Engineer: How does a small protein grip a site built largely from strands and loops, where backbone groups need hydrogen bonds and greasy side chains lie beside charged ones? The target is the baseplate megatron protein TIM-barrel domain-containing protein from an unclassified Wolbachia, possibly just one domain of it.

The target sequence: MEGVTVTYAADWSEYHSYDGWYNMDELWSSQYIDVVGIDAYSPLTDGPEPPFSYAAEDVIDGWSSGVGYDYFYDYSKSVPEKVKYNDSRYAWKNIAKWWSEAQINPDGSKTKWQPKMKKIWFTEYGFPSMNGCTNEPNVFVDKNSIESKYPRYSNGEVSFLAQKIAIEGTLRKWQNSEMVEKIFLWA

The starting minibinder: RRLVMKLVVVMKDEDGEEVAYHIKVYDNGDGTLSADAYTSEATLSPDQVSVDDDEKLTLLGVTISLR

Predicted complex (target, then binder):
């Protein structure tokens, strides 16, 4: 269909694997899906606490560092423990590694994903207008909703500057990417 | 009814801007399908999105095969 692009909007880690299985690769390789779609609400920072004064460069770096990239949290104890990835193929935030390589499932089989076979579109991205927004971009902040909450470490203070810096850093991170072709801001 | 498909359709609006339409397709349980669509700014009204018996999605006058 000319001028029309069809995809699926995976949650920010859903595109990748679950328990080491790349079950989404069958969808991504399908002739009916034009691009890989991701609602890219990945955490970009893991602290610090208030006051927040990061530069766009911290946001840029956060797309390729931190939780989901360098380490994950082990919640089996009462205090979550940082655990470094021993194998970067399990780092779901390392989108570039997944995109540029063939995937192998735990049974040794290859998925149908061919390296770089399709572009990635961030079908959503965005940040609440609040201090600490880059710690948890996926947090729904709606004062009329029972499910509303603050990003981790946020005191709930409105910050359009924090939001603006997060958007700026994200645009700068991906503006020249061969992999991420388009991103759609969720206002 | 039961959700049977999620997709995103991107196409240009009247101003030439690309808009991501998030679409959920449901099986109504009586042999028919229905669809809901939304964007970051609005939920589309029922006359802007539909699915027919041939599994063709119509979105703002544009028809897309779901098969």
């Amino acid at each position: 269909m000319e001028g029309v692009t069809v995809t699926y909007a995976a949650d920010w880690s859903e595109y990748h694997s679950y328990d080491g299985w790349y079950n989404m690769d069958e969808l991504w390789s399908s002739q009916y899906i034009d691009v890989v779609g991701i609602d890219a609400y990945s955490p970009l920072t893991d602290g610090p606490e208030p006051p927040f004064s990061y530069a766009a460069e911290d946001v840029i770096d956060g797309w390729s560092s931190g939780v989901g990239y360098d380490y994950f949290y082990d919640y089996s104890k009462s205090v979550p423990e940082k655990v470094k990835y021993n194998d970067s193929r399990y780092a779901w935030k390392n989108i570039a590694k997944w995109w540029s390589e063939a995937q192998i499932n735990p049974d040794g089989s290859k998925t149908k994903w061919q390296p770089k076979m399709k572009k990635i579109w961030f079908t959503e991205y965005g940040f609440p207008s609040m201090n600490g927004c880059t710690n948890e971009p996926n947090v729904f902040v709606d004062k009329n909703s029972i499910e509303s909450k603050y990003p981790r470490y946020s005191n709930g203070e409105v910050s359009f500057l924090a939001q603006k810096i997060a958007i700026e850093g994200t645009l700068r991170k991906w503006q020249n990417s061969e992999m991420v072709e388009k991103i759609f801001l969720w206002a | 009814r039961r959700l049977v498909m999620k997709l995103v359709v991107v196409m240009k609006d009247e101003d030439g801007e690309e808009v991501a339409y998030h679409i959920k397709v449901y099986d109504n349980g009586d042999g028919t399908l229905s669809a809901d669509a939304y964007t970051s700014e609005a939920t589309l009204s029922p006359d802007q999105v539909s699915v027919d018996d041939d599994e063709k999605l119509t979105l703002l006058g544009v028809t897309i095969s779901l098969r």

Analyst: All structures and outcomes here are computed from predicted interfaces, not measured. Initially, the binder's first strand pairs with the target, V8 and V10 making backbone hydrogen bonds to target T7 and T5. Binder A20 rests on target F184, H22 on target T123 and E124, Y38 and S40 on target W186, and M11 and I64 on target V4.

Engineer: What do the binder edits L7->F, E55->G and K56->E do?

Analyst: The mutant ranks worse than the start. On the first strand, F7 keeps leucine's glancing contacts with target V6 and T7 and also brushes target Y8. Positions 55 and 56, on strand five, make no lasting target contact, so the contacts leave the decline unexplained.

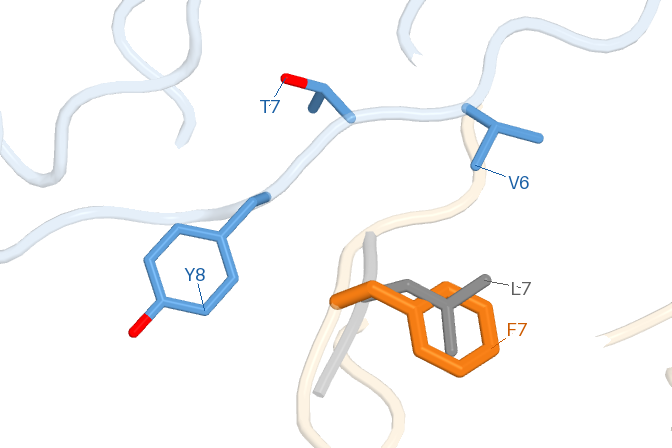
L7->F beside target V6, T7 and Y8, with the old side chain gray, the new one orange and target residues blue. Each close-up shows one of several predicted models, with close polar atoms joined by dashes; the discussion ignores those that don't recur across predictions.

Engineer: And V9->A, on the first strand?

Analyst: It is computed to be unfavorable. Valine grazes target V4, T5 and V6, whereas alanine no longer reaches V6, and binder I64 loses its packing on target V4. The branched side chain may help fill this nonpolar patch.

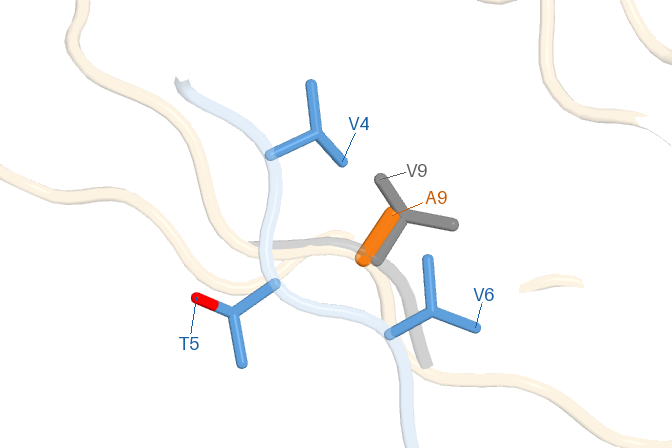
V9->A near target V4, T5 and V6.

Engineer: How about V4->R, M11->L and S40->P?

Analyst: Together they rank worse. Binder position 4 stays off the interface, L11 sits on target V4 as methionine does, and P40 still meets target W186. Binder I64 gains packing on target V6 while V8 loses it on target A9. No single edit can be blamed.

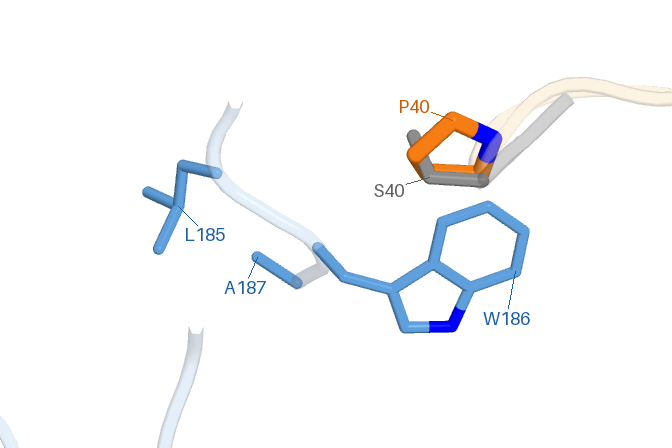
S40->P near target L185, W186 and A187.

Engineer: What about S40->F alone?

Analyst: That ranks far worse. Serine lies against target W186, but the phenylalanine mutant has no reliable placement. A rigid, bulky ring may not fit this loop position.

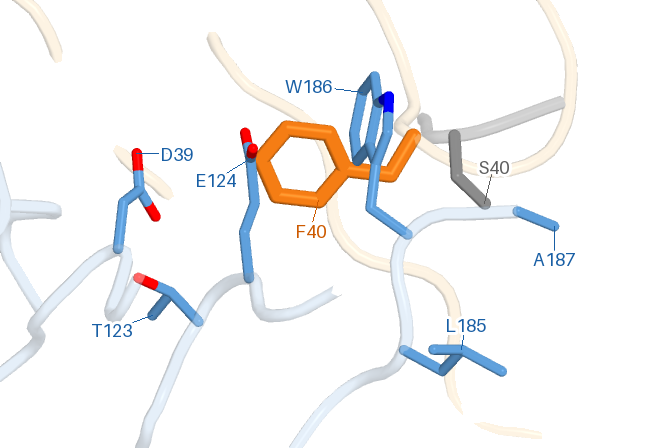
S40->F laid onto the earlier pose, with target D39, T123, E124 and W186.

Engineer: Suppose we combine L7->F, A20->G and I64->A?

Analyst: The combination is computed to be strongly unfavorable, and its pose is too uncertain to read. Trimming A20 and I64 removes carbon that covers target F184 and V4, and glycine can loosen a strand. Either could matter, as could the ring at position 7.

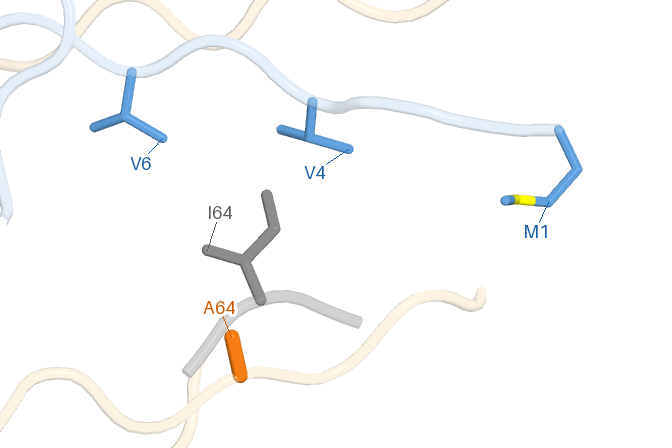
I64->A near target M1, V4 and V6.

Engineer: And K6->W, V8->L, S40->D and I64->E?

Analyst: This mutant ranks far worse, again without a dependable pose. All four original residues touch the target, including V8 in the strand pairing. Extra bulk there, or new charges beside target W186 and V4, might be responsible.

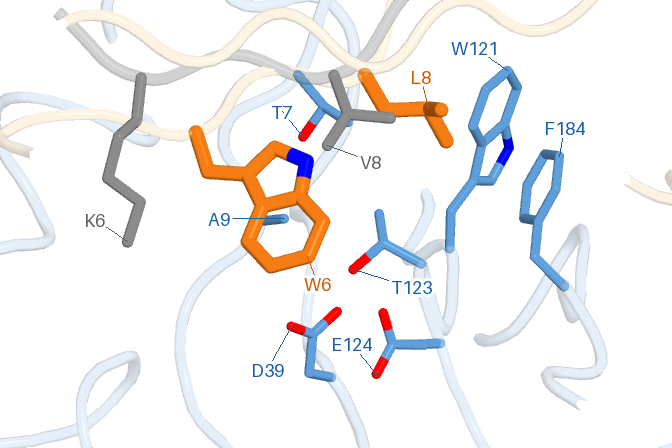
V8->L and K6->W near target T7, A9, T123 and E124.

Engineer: What does I64->W do by itself?

Analyst: It is computed to be highly unfavorable. Isoleucine, on strand six, sits snugly against target V4, while tryptophan only skims target V4 and V6. Shape appears to matter more here than sheer hydrophobic area.

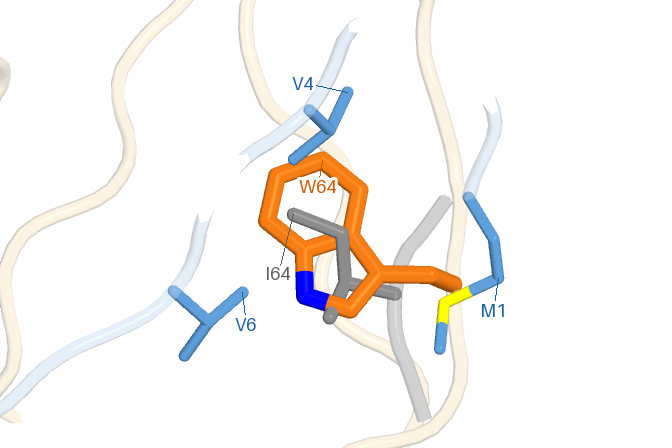
I64->W near target M1, V4 and V6.

Engineer: And A20->K, on the second strand?

Analyst: It ranks about the same, so the start remains the incumbent. Lysine keeps the contact with target F184 and hydrogen-bonds to the target T123 backbone. However, binder E18, H22 and Y38 lose packing on target K182, E124 and W186 respectively, which may cancel the gain.

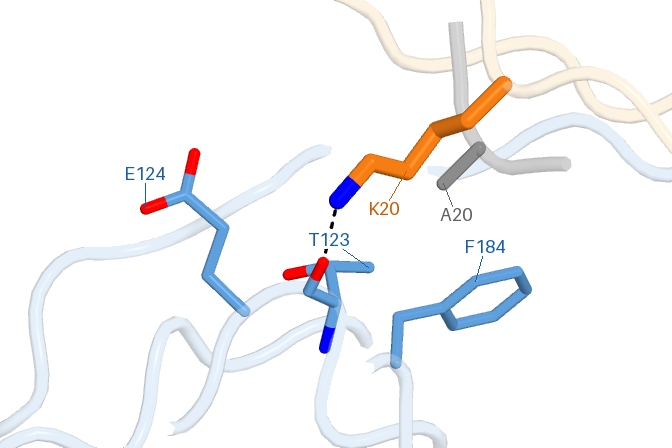
A20->K near target T123, E124 and F184.

Engineer: How do V4->L, L7->F, M11->L and I23->V fare?

Analyst: They rank far worse. Binder positions 4 and 23 remain outside the interface, F7 makes only light contacts, and L11 still meets target V4. Yet binder V8 and I64 lose packing on target A9 and V4, suggesting that even swaps among hydrophobic residues can disturb the fit elsewhere.

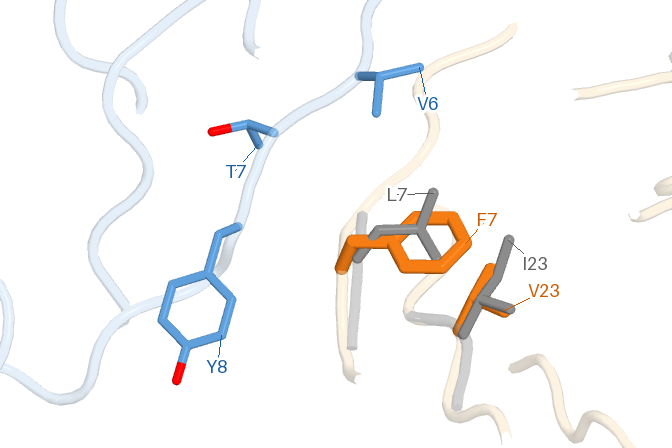
L7->F and I23->V with target V6, T7 and Y8.

Engineer: What about H22->R, S40->Q and S65->P?

Analyst: This mutant ranks better and becomes the incumbent. Where histidine simply packs, R22 hydrogen-bonds to the target T123 backbone, forms a salt bridge with target E124 and reaches target W186. Q40 stays against that tryptophan and adds hydrogen bonds to the backbone of target L185 and A187, while P65 brushes target M1 and Y32.

The first strand adjusts too: binder K6 pairs with the target A9 backbone, M5 takes over from K6 on target Y8, and V8 loses some packing. Longer polar side chains reaching the target backbone plausibly help, though no edit is isolated.

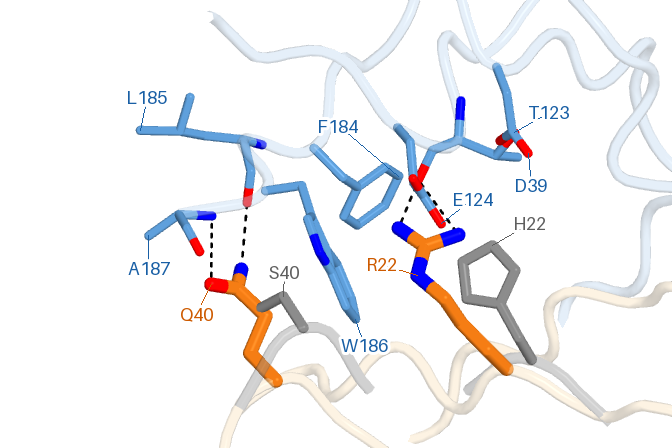
H22->R and S40->Q near target T123, E124, L185, W186 and A187.

Engineer: On that incumbent, what does Y38->E do?

Analyst: It is computed to be strongly unfavorable. Glutamate on strand three still lies against target W186, but binder Q40 loses its packing there, I64 loses it on target V4, and R67 loses a backbone hydrogen bond with target Y32. The tyrosine may support the surrounding arrangement in this design.

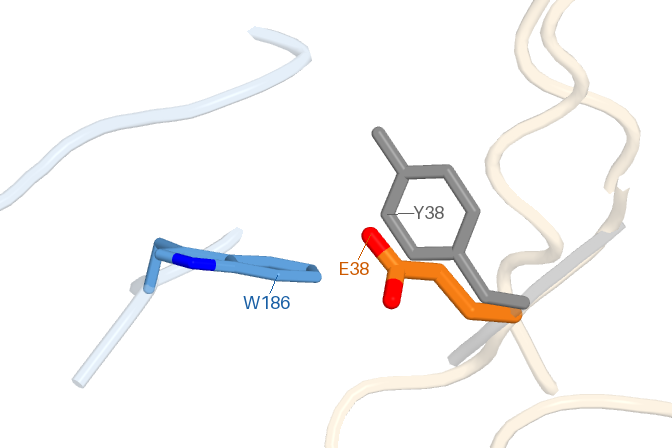
Y38->E beside target W186.

Engineer: And E55->L?

Analyst: It ranks better and is carried forward. Neither side chain has a steady hold on the target, and the only contact change is that binder R22 loses packing on target E124. Leucine may suit the binder's strand, but the contacts do not explain the gain.

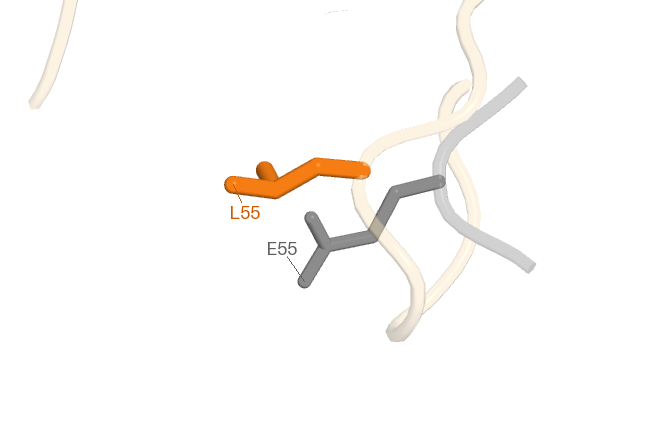
E55->L, with no target residue close enough to draw.

Engineer: How about R22->W, K24->F, Y38->E and Q48->E?

Analyst: The set is computed to be favorable, and all four join the incumbent. W22 retains the hydrogen bond to the target T123 backbone and lies against target F184 as well as W186. An indole suits such a spot, offering a donor and a broad aromatic face. Binder K6 gains packing on target A9 and trades a salt bridge with target D11 for one with E124.

E38 only grazes target W186, and positions 24 and 48 make no stable contact. Since Y38->E alone is unfavorable in the earlier design, its cost is probably outweighed or altered here.

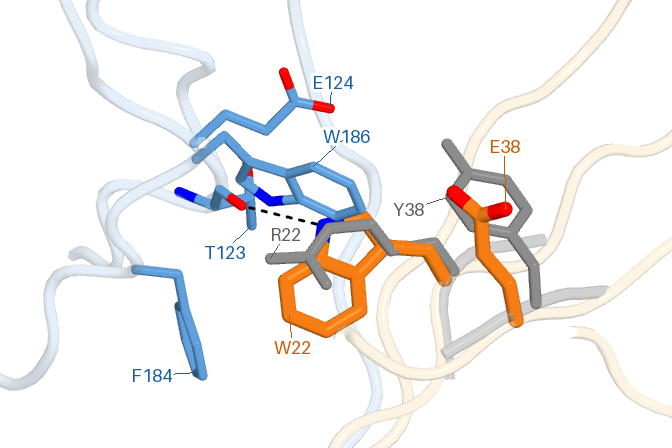
R22->W and Y38->E near target T123, E124, F184 and W186.

Engineer: What happens with L66->T, in the binder's tail?

Analyst: It ranks far worse. Leucine lightly touches target V6 and Y32, and threonine only Y32. Binder I64 slides from target V4 to V6, though R67 regains its hydrogen bond with target Y32. Leucine may help keep I64 seated.

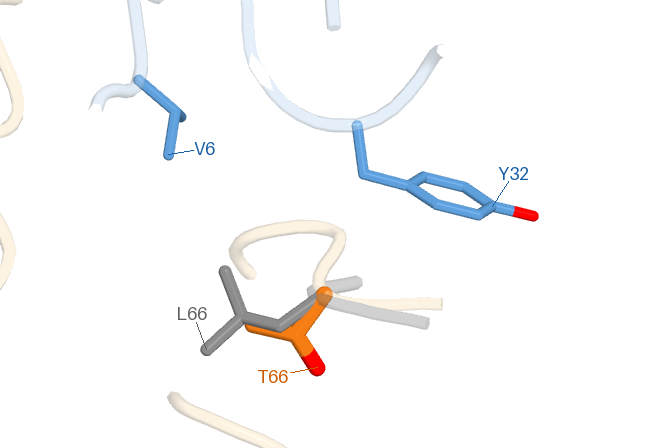
L66->T near target V6 and Y32.

Engineer: And K6->Y, K12->R and E18->M?

Analyst: They are computed to be very unfavorable. Y6 preserves the pairing with target A9, but replaces lysine's salt bridges to target D39 and E124 with a hydrogen bond to E124. R12 still skims target G3, and M18 gives up a faint contact with target K182. Binder M5 and P65 also lose their packing. The missing positive charge is a plausible but unisolated cause.

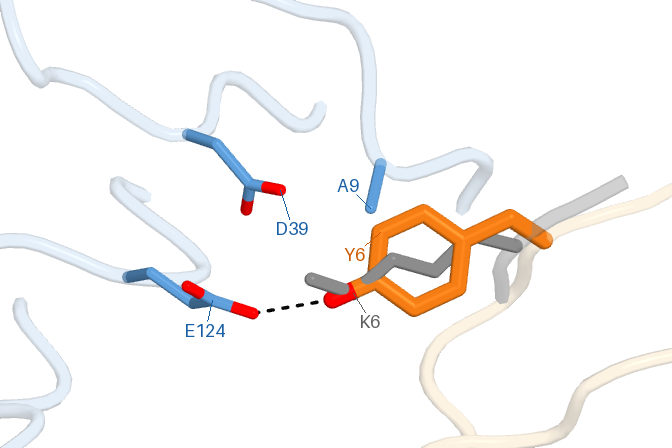
K6->Y near target A9, D39 and E124.

Engineer: What about E18->D, E38->L, I64->L and R67->E?

Analyst: That mutant ranks far worse, and the pose shifts. D18 gains a salt bridge with target K182 and L38 settles on target W186, but positions 64 and 67 let go of target V4 and Y32. The local gains apparently cannot offset the wider change.

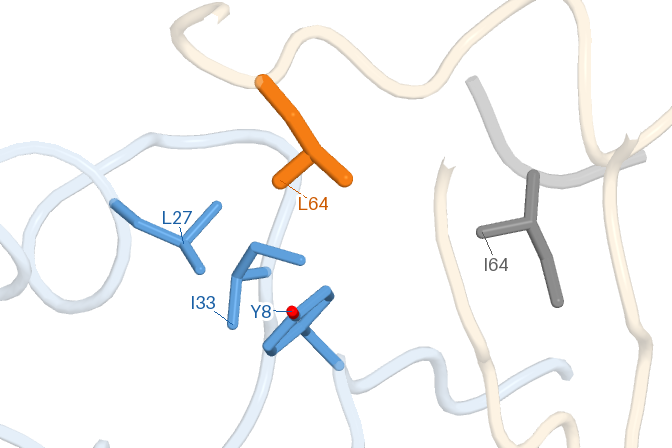
I64->L, with the old binder laid onto the new pose, near target Y8, L27 and I33.

Engineer: And V9->A, K12->F, E38->L and P65->F?

Analyst: These rank worse. Close packing by binder V9 on target V6 and by P65 on target Y32 fades to light contact. F12 merely brushes target G3, like lysine, and L38 has no steady partner. Binder I64 gains target V6, but the weakened packing may count for more.

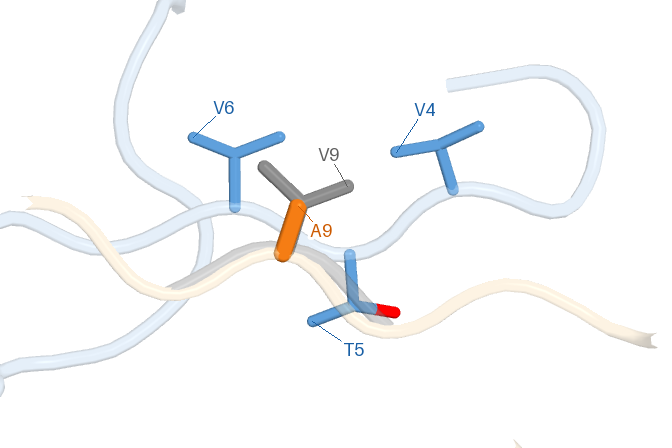
V9->A beside target V4, T5 and V6.

Engineer: Which design ranks best overall?

Analyst: The incumbent carrying H22->W, K24->F, Y38->E, S40->Q, Q48->E, E55->L and S65->P. It ranks far better than the start, with a confidently predicted interface.

Its sequence: RRLVMKLVVVMKDEDGEEVAYWIFVYDNGDGTLSADAETQEATLSPDEVSVDDDLKLTLLGVTIPLR

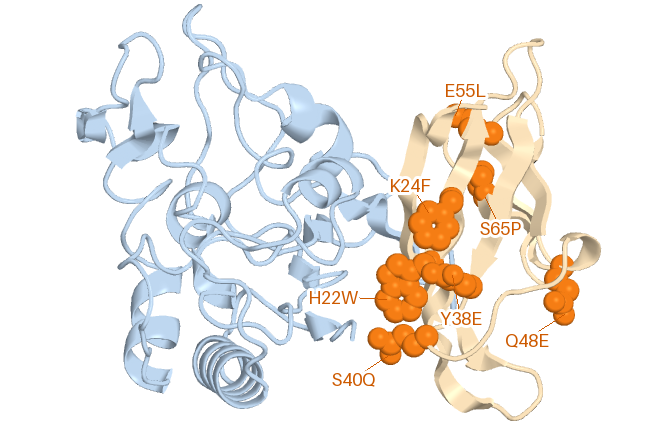
The final complex, with the target pale blue, the binder pale orange and side chains differing from the start as orange spheres.

Engineer: So what does this target want from a binder?

Analyst: The predictions favor a strand pairing through binder K6, V8 and V10 with target A9, T7 and T5, with a positive side chain at position 6 facing target D39 and E124. Nonpolar residues flank it: M5 and L7 on target Y8, V9 on target V6, M11 and I64 on target V4, and P65 on target Y32. Around target F184 and W186, they favor side chains that both pack and hydrogen-bond to backbone, as W22 and Q40 do, with A20 alongside.

They disfavor alanine at binder position 9, phenylalanine at 40, tryptophan at 64 and threonine at 66, and support glutamate at 38 only with its accompanying edits. An added contact is not enough, particularly when I64 loses its seat on target V4.